Substitutions in a minibinder against a DUF1844 domain-containing protein

The target is a DUF1844 domain-containing protein from a candidate division NC10 bacterium.

Target sequence: MPEEPKGGGGTEQAGEAGPADFSQFVLMLASAALIHLGALADPTGRGIEQDPEQARRTIDILTLLQAKTAGNLSPDEAALLERLLHDLRMRYLKAIGHLKGTPP

Starting binder: SKLKKILKEKIKEFEEELKERKKELKELSKNSDIDFGKSFYNFFKDVIEKMKEAVEEADDEEIEKVAKSAEIWKEFFDEEFENIVEILKKNQ

Here is the predicted structure of the unmutated complex.
């Protein structure tokens, strides 16, 4: 198995099931929201209609995750989540016209 | 097609770059509670695998869309790498 060993605190690679990766999970959610905001494309090249309301739902999920994990994240994890939420919120406001002053 | 061959080569280069960035983030993460190299790799590896499948399945019309998507994802990859490096260096 050509898996890299996890240093000092890593799990064994048996079964490849490994523990859930928080940073990977939030990156997955952020990218999904970015796709719905038109800031990122679907990896397969299929056109996906922008859907700011779906992006909003994903931002709400990340916000809930931030609240539920408060006090239990490493500084690096917390910084990543905070940065992603900030970027998503700014892009969402632009998508719905709040930064240009024109509501739908 | 010529674009399909070129795109396969670019995706292979992307995959090799991902392996290198994983090593760099792992080294930068030695003093962190988490392995950002692993997280970054796993996320983008899944994206790259979807791109590989899309390239194999695309017809001439679809392949241009796949190429544009790959360019956007490479830009996102570069941006996220730099952001994570910045996070790791600030917390050192």
């Amino acid at each position: 198995m050509p898996e890299e060993p996890k240093g000092g605190g890593g799990t064994e690679q048996a079964g490849e099931a490994g523990p859930a990766d928080f940073s990977q999970f939030v990156l997955m959610l952020a990218s999904a929201a970015l796709i719905h905001l038109g800031a990122l494309a679907d990896p397969t090249g299929r056109g996906i209609e922008q859907d700011p309301e779906q992006a909003r739902r994903t931002i709400d999920i990340l916000t809930l995750l931030q609240a539920k994990t408060a006090g239990n994240l490493s500084p690096d994890e917390a910084a990543l989540l905070e940065r992603l939420l900030h970027d998503l919120r700014m892009r969402y406001l632009k998508a719905i016209g709040h930064l240009k002053g024109t509501p739908p | 097609s010529k674009l399909k061959k070129i795109l396969k080569e670019k995706i292979k280069e992307f995959e090799e770059e991902l392996k290198e960035r994983k090593k760099e983030l792992k080294e930068l993460s030695k003093n962190s509670d988490i392995d950002f190299g692993k997280s970054f790799y796993n996320f983008f590896k899944d994206v790259i695998e979807k791109m590989k499948e899309a390239v194999e399945e695309a017809d001439d019309e679809e392949i241009e869309k796949v190429a544009k998507s790959a360019e956007i994802w490479k830009e996102f990859f570069d941006e996220e790498f730099e952001n994570i490096v910045e996070i790791l260096k600030k917390n050192q």

All structures and outcomes here are computed predictions, judged at the binding interface, and none is measured.

Round 1 changes binder serine 39 to lysine in helix 2 and lysine 65 to asparagine in helix 3. Computed binding drops sharply. In the starting design, Ser39 grazes target Ser23 and Gln24, and Lys65 rests on target Gly45. The variant cannot be placed reliably on the target, so neither substitution can be singled out. The starting design remains the parent.

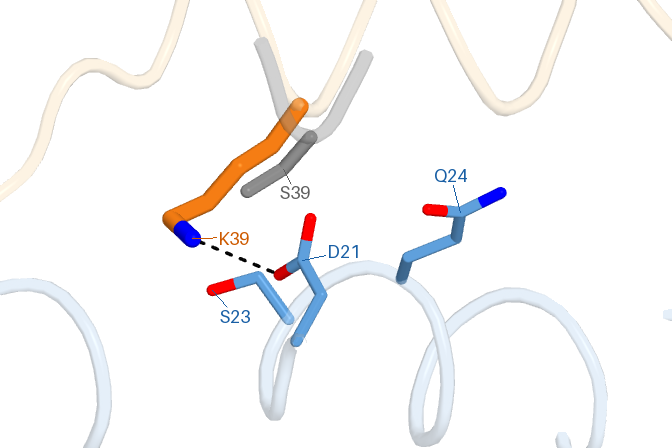
Serine 39 to lysine near target Asp21, Ser23 and Gln24, with the old side chain gray, the new one orange and target residues blue. Each close-up shows one of several predicted models, with close polar atoms joined by dashes; some don't hold up in repeat predictions, and the text doesn't count them.

Round 2 changes serine 69 to proline and asparagine 91 to alanine, both in helix 3. The variant ranks level with the parent. Ser69's hydrogen bond to the target Asp42 backbone gives way to proline packing against target Ala41, and Ala91 loses the hydrogen bond to target Asp76. The two bonds appear dispensable, unless the new packing compensates. Neither substitution is kept.

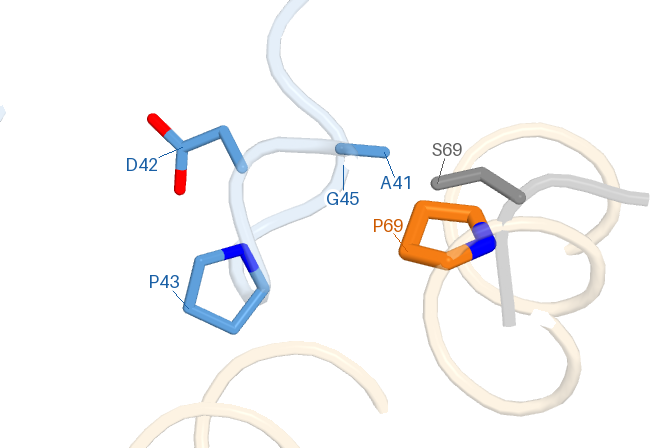
Serine 69 to proline beside target Ala41, Asp42, Pro43 and Gly45.

Round 3 changes asparagine 83 to aspartate in helix 3, and computed binding goes up. Both side chains lie against target Arg83, and the negatively charged aspartate adds a salt bridge to it. Binder Asn91 meanwhile stops packing against target Asp76. An acid suits the arginine, although this comparison does not establish charge as the cause. This variant becomes the parent.

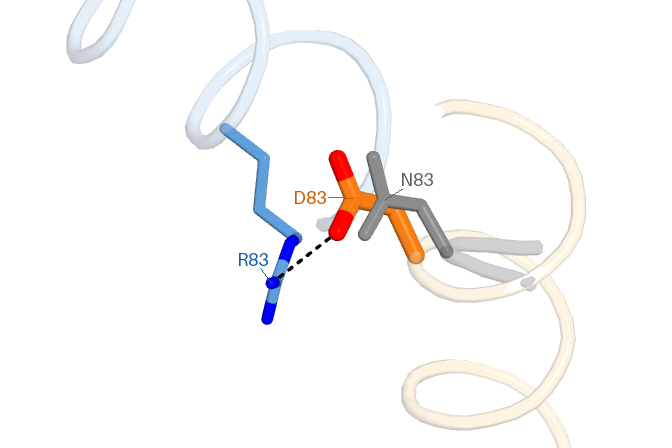
Asparagine 83 to aspartate facing target Arg83.

Round 4 changes lysine 65 to phenylalanine. By the model, this design is far less likely to bind. The ring touches target Gly45 as the lysine did, and binder Trp73 gains contact with target Ser31, so the contacts do not explain the drop. The position may favor a flexible, positively charged side chain. Lys65 stays.

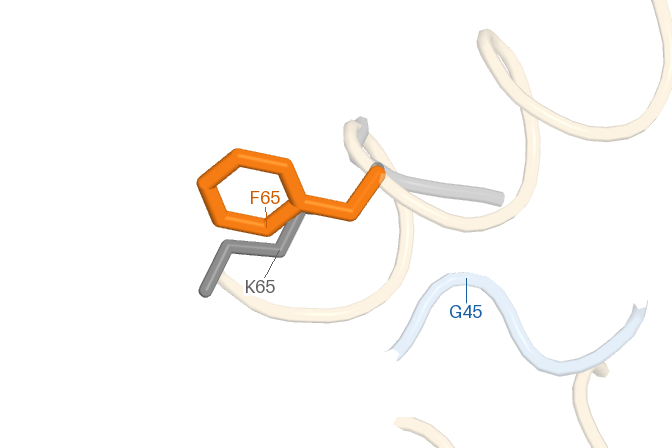
Lysine 65 to phenylalanine next to target Gly45.

Round 5 changes aspartate 83 to glutamine, leaving computed binding about the same. The neutral glutamine still lies against target Arg83 but makes no salt bridge. That bridge alone is therefore unlikely to explain round 3, and the longer amide may fit the arginine comparably well. The parent keeps Asp83.

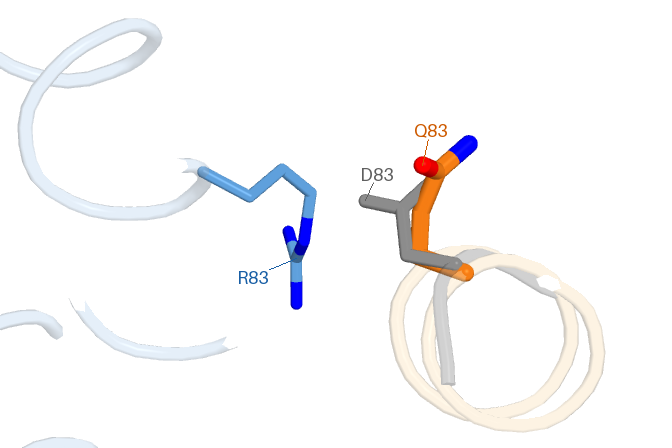
Aspartate 83 to glutamine facing target Arg83.

Round 6 changes valine 66 to isoleucine and isoleucine 72 to glutamine, both in helix 3. The pair ranks higher. Ile66 only brushes the target loop from Pro43 to Gly45. Gln72 preserves the packing against target Leu40 and adds a hydrogen bond to the target Ala41 backbone, which an isoleucine side chain cannot make. Binder Ser69 also bonds to that backbone, while binder Trp73 and Glu80 gain contact with target Ser31 and Leu27, respectively. A better polar match to the loop may contribute, but the two effects cannot be separated. Both substitutions carry forward.

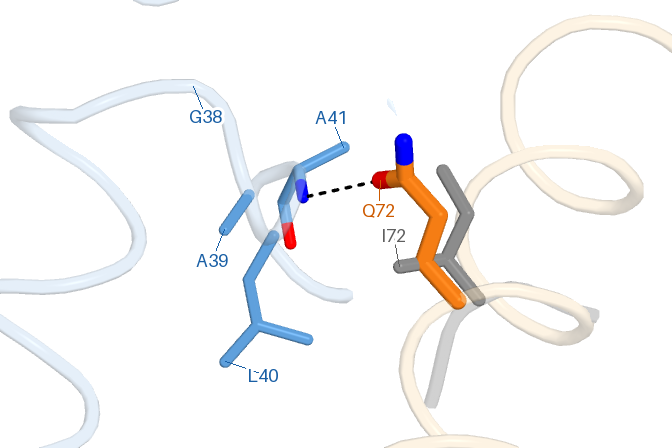
Isoleucine 72 to glutamine along target Gly38, Ala39, Leu40 and Ala41.

Round 7 changes tryptophan 73 to valine and isoleucine 87 to glutamate in helix 3. The result is expected to be a much weaker binder. In the parent, Trp73 spans target Ser31, Leu40 and Pro43 and bonds to the Ala41 backbone, while Ile87 sits among target Asp76, Ala79, Leu80 and Arg83. The variant has no dependable bound structure. Losing the large ring, placing a charge against a partly nonpolar patch, or both could be responsible. The parent stands.

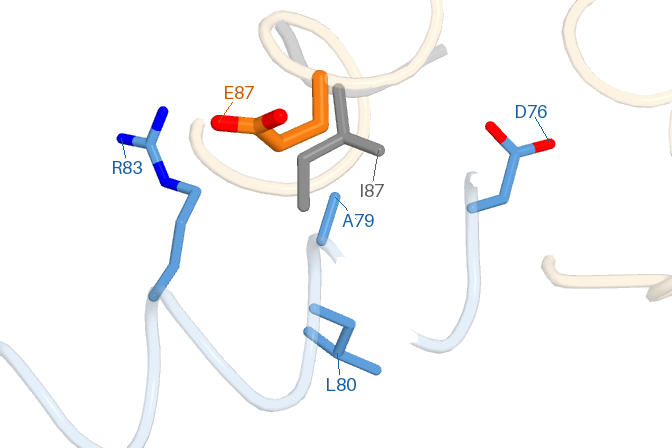
Isoleucine 87 to glutamate, with the variant laid onto the parent's pose, near target Asp76, Ala79, Leu80 and Arg83.

Round 8 changes tryptophan 73 to glutamine, and the design ranks lower. Gln73 holds on to target Leu40, Pro43 and the Ala41 backbone, but target Ser31 now meets binder Phe76 instead. Binder Ser69 loses its bond to target Ala41, and Gln72 loses its packing against target Leu40. In this parent, the ring may help seat its neighbors on the loop. Trp73 is retained.

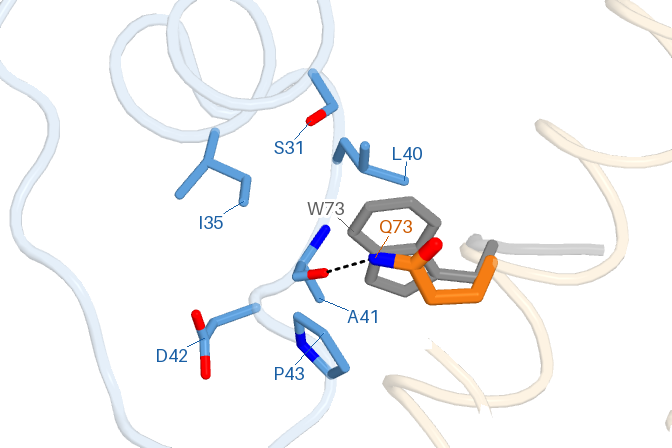
Tryptophan 73 to glutamine among target Ser31, Ile35 and Leu40 through Pro43.

Round 9 changes isoleucine 34 to leucine, in the loop before helix 2, and glutamine 72 to arginine. Computed binding goes down. Leu34 touches target Ser74 and Glu77, as isoleucine did. Arg72 stays against target Leu40 but bonds to the backbone of target Gly38 and Ala39 in place of Ala41. That shift may be unfavorable, though the altered branching at position 34 could also matter. Both substitutions are dropped.

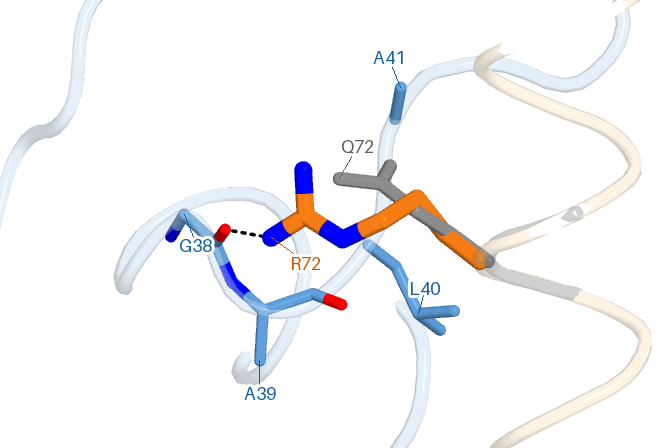
Glutamine 72 to arginine along target Gly38, Ala39, Leu40 and Ala41.

Round 10 changes phenylalanine 36 to leucine in helix 2 and lysine 65 to arginine. This design is expected to be a stronger binder. The smaller Leu36 keeps contact with target Asp76 and gives up target Ser23 and Leu80. Arg65 still rests on target Gly45 and now hydrogen-bonds to its backbone, a role that suits arginine's many donors. Binder Ser39 settles against target Ser23, Ile66 against target Thr44, and Ser69 against target Ala41. The gain may reflect closer seating overall, with neither substitution isolated as its source. The pair passes into the new parent.

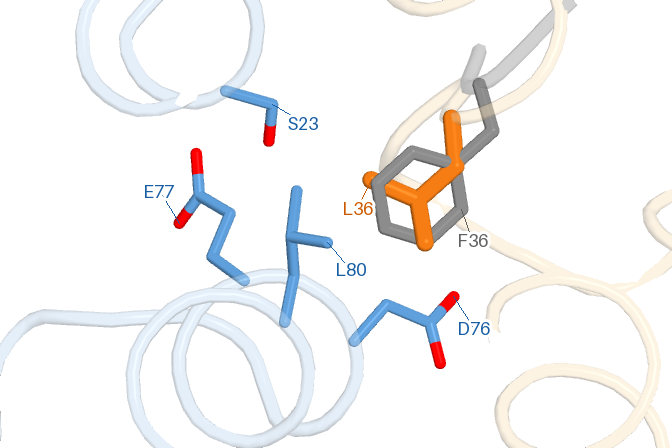
Phenylalanine 36 to leucine near target Ser23, Asp76, Glu77 and Leu80.

Round 11 changes isoleucine 6 to glutamate in helix 1 and glutamine 72 to glutamate. The ranking hardly moves. Position 6 has no consistent target contact in either form. Glu72 retains the bond to the target Ala41 backbone but leaves target Leu40, and binder Ser69 and Glu80 lose their packing against target Ala41 and Leu27. The backbone bond may matter more than this packing. The parent is unchanged.

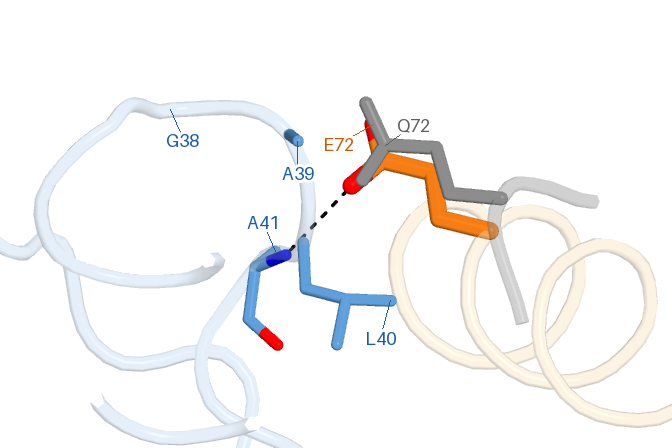
Glutamine 72 to glutamate beside target Gly38, Ala39, Leu40 and Ala41.

Round 12 changes leucine 88 to methionine near the end of helix 3, and computed binding holds steady. Both nonpolar side chains only skim target Asp76, which probably leaves little to gain or lose. Leu88 stays.

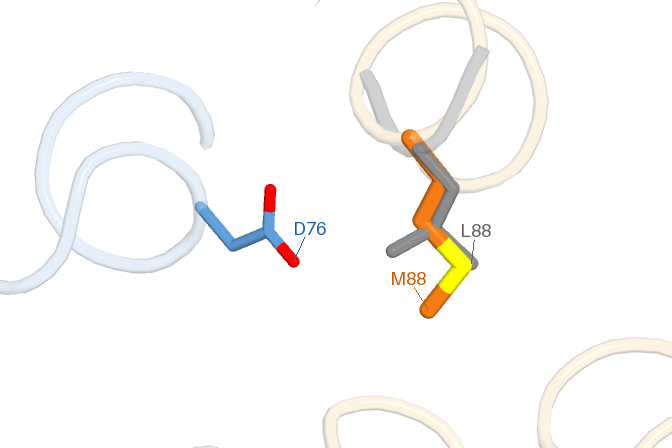
Leucine 88 to methionine near target Asp76.

Round 13 changes phenylalanine 43 to threonine in helix 2 and glutamate 86 to glutamine in helix 3. The model finds the variant less likely to bind. Phe43 covers Leu27, Met28 and Ser31 on a target helix, whereas the small threonine reaches only Leu27. Neutral Gln86 loses the salt bridge to target Arg83. Either loss could outweigh a new contact between binder Ser39 and target Gln24. Neither substitution is carried forward.

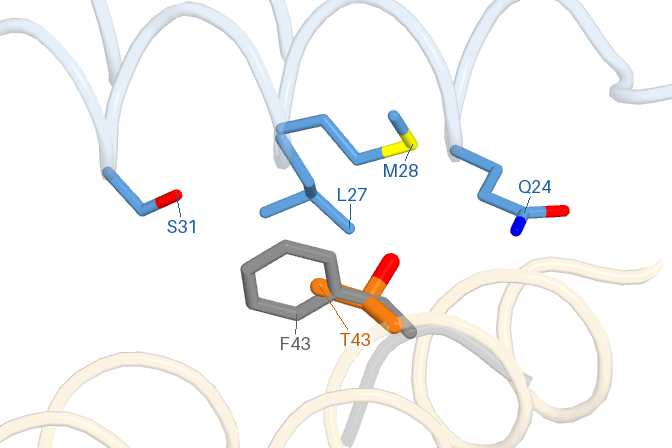
Phenylalanine 43 to threonine opposite target Gln24, Leu27, Met28 and Ser31.

Round 14 changes lysine 50 to threonine and alanine 54 to tyrosine in helix 2. The design ranks about even with the parent. Thr50 packs against target Pro43, which the lysine only grazed, and Tyr54 meets target Thr44 as alanine did. This edge of the interface seems to tolerate quite different side chains. The parent stands.

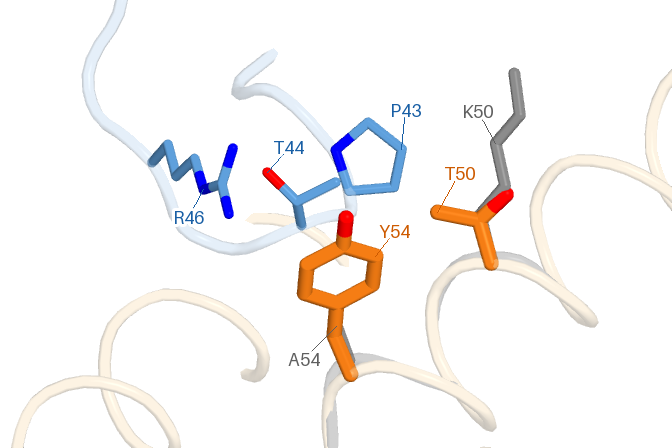
Lysine 50 to threonine and alanine 54 to tyrosine near target Pro43, Thr44 and Arg46.

Round 15 changes isoleucine 34 to threonine and glutamine 72 to glutamate. Computed binding is essentially unchanged. Thr34 keeps the packing against target Ser74 and Glu77 and adds a hydrogen bond to Ser74. Glu72 again holds the target Ala41 backbone while losing Leu40, and binder Ser39 gains contact with target Gln24. The gains and losses may be small or may cancel. The pair is set aside.

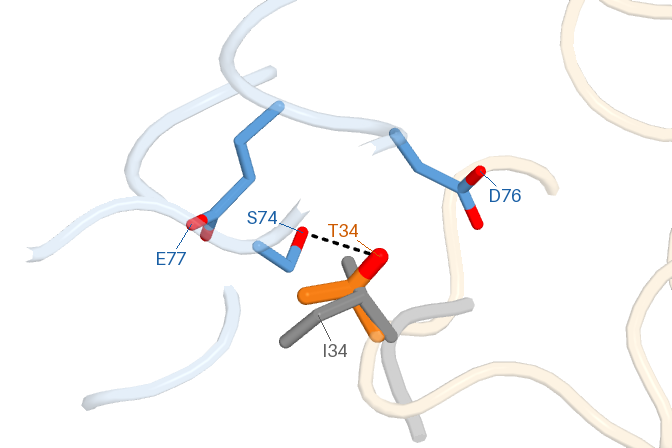
Isoleucine 34 to threonine beside target Ser74, Asp76 and Glu77.

Round 16 changes isoleucine 87 to phenylalanine, and the variant ranks far lower. The ring keeps target Asp76 and Ala79 but trades Leu80 and Arg83 for Pro75. Along helix 3, binder Glu86 loses its salt bridge to target Arg83, Asn91 its hydrogen bond to target Asp76, and Glu80 its contact with target Leu27. Binder Phe76 and Glu80 now touch target Leu84. The ring appears too bulky for this site and may displace the helix. Ile87 is retained.

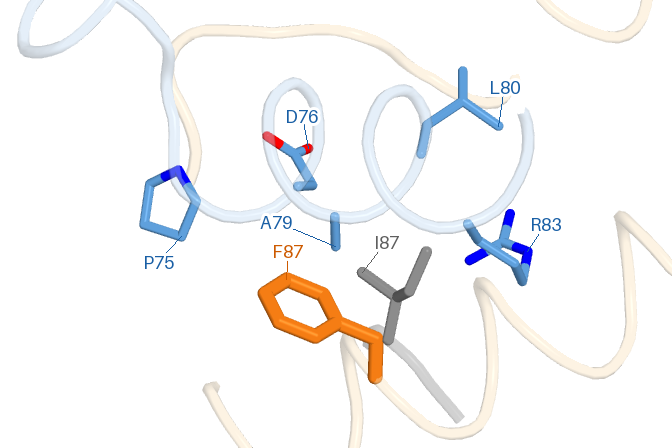
Isoleucine 87 to phenylalanine among target Pro75, Asp76, Ala79, Leu80 and Arg83.

Round 17 changes phenylalanine 43 to glycine. Computed binding falls steeply. Without a side chain, the position loses target Leu27, Met28 and Ser31 and merely brushes Gln24. Binder Ile34 also slips off target Ser74. As a single substitution, this points to Phe43 as a hydrophobic anchor, although glycine may additionally loosen helix 2. The parent keeps Phe43.

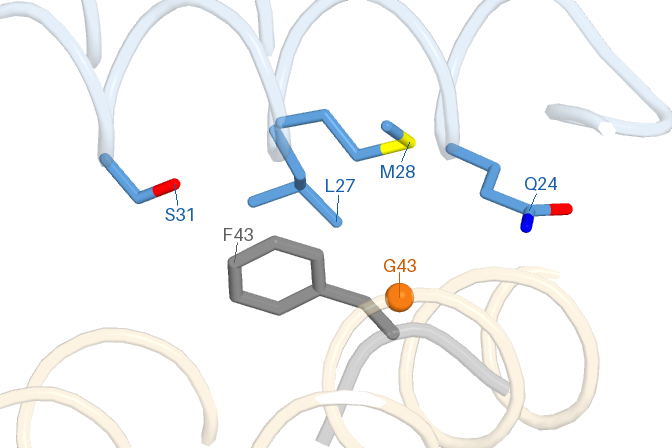
Phenylalanine 43 to glycine opposite target Gln24, Leu27, Met28 and Ser31.

Round 18 changes tryptophan 73 to glutamine again, now in the parent carrying Leu36 and Arg65. By the model, it is about as likely to bind as that parent. Gln73 keeps target Leu40 and the Ala41 backbone bond but loses Ser31 and Pro43. Binder Phe76 picks up target Ser31 and Ser39 picks up target Gln24, while Ile66 loses target Thr44 and Ser69 loses target Ala41. These contacts do not clearly explain the difference from round 8, but the cost of removing the ring seems to depend on the rest of the binder. Trp73 stays.

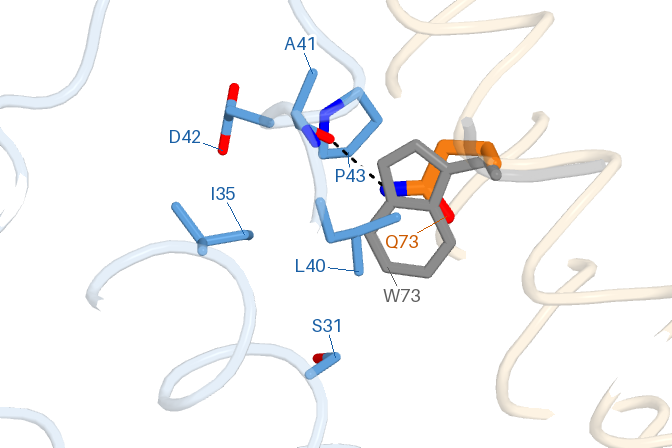
Tryptophan 73 to glutamine beside target Ser31, Ile35 and Leu40 through Pro43.

The best design overall is the parent from round 10, which ranks far higher than the start and has a confidently predicted interface. It carries phenylalanine 36 to leucine, lysine 65 to arginine, valine 66 to isoleucine, isoleucine 72 to glutamine and asparagine 83 to aspartate.

Final binder: SKLKKILKEKIKEFEEELKERKKELKELSKNSDIDLGKSFYNFFKDVIEKMKEAVEEADDEEIERIAKSAEQWKEFFDEEFEDIVEILKKNQ

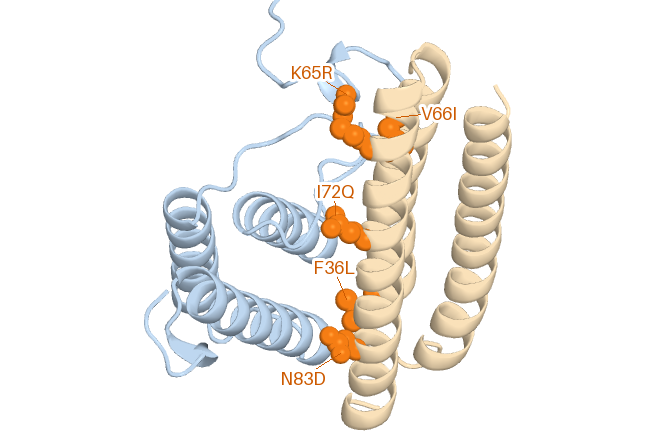
The final complex, with the target pale blue, the binder pale orange and the side chains that differ from the start as orange spheres.

Against this target, the predictions favor well-fitted hydrophobic anchors on binder helices 2 and 3. Position 43 calls for a large nonpolar side chain such as phenylalanine over target Leu27, Met28 and Ser31. Position 87 calls for a compact one such as isoleucine against target Ala79 and Leu80. Nearby, target Arg83 is served about equally by aspartate or glutamine at binder position 83, and it also pairs with binder Glu86.

Along the target loop from Leu40 to Gly45, the predictions favor hydrogen bonds to the backbone. Binder Arg65 reaches target Gly45, and glutamine or glutamate at position 72 reaches target Ala41, although Arg65 improves the ranking in company with Leu36, and Gln72 with Ile66. Tryptophan is the safer choice at position 73, since glutamine matches it in only one of two parents. Binder positions 6, 50, 54, 69, 88 and 91 appear tolerant of the substitutions tried.

The predictions argue against stripping the side chain from binder position 43 and against phenylalanine at 65 or 87. Lys39 with Asn65, Val73 with Glu87, Leu34 with Arg72, and Thr43 with Gln86 are also disfavored in the binder, though each is judged only as a pair.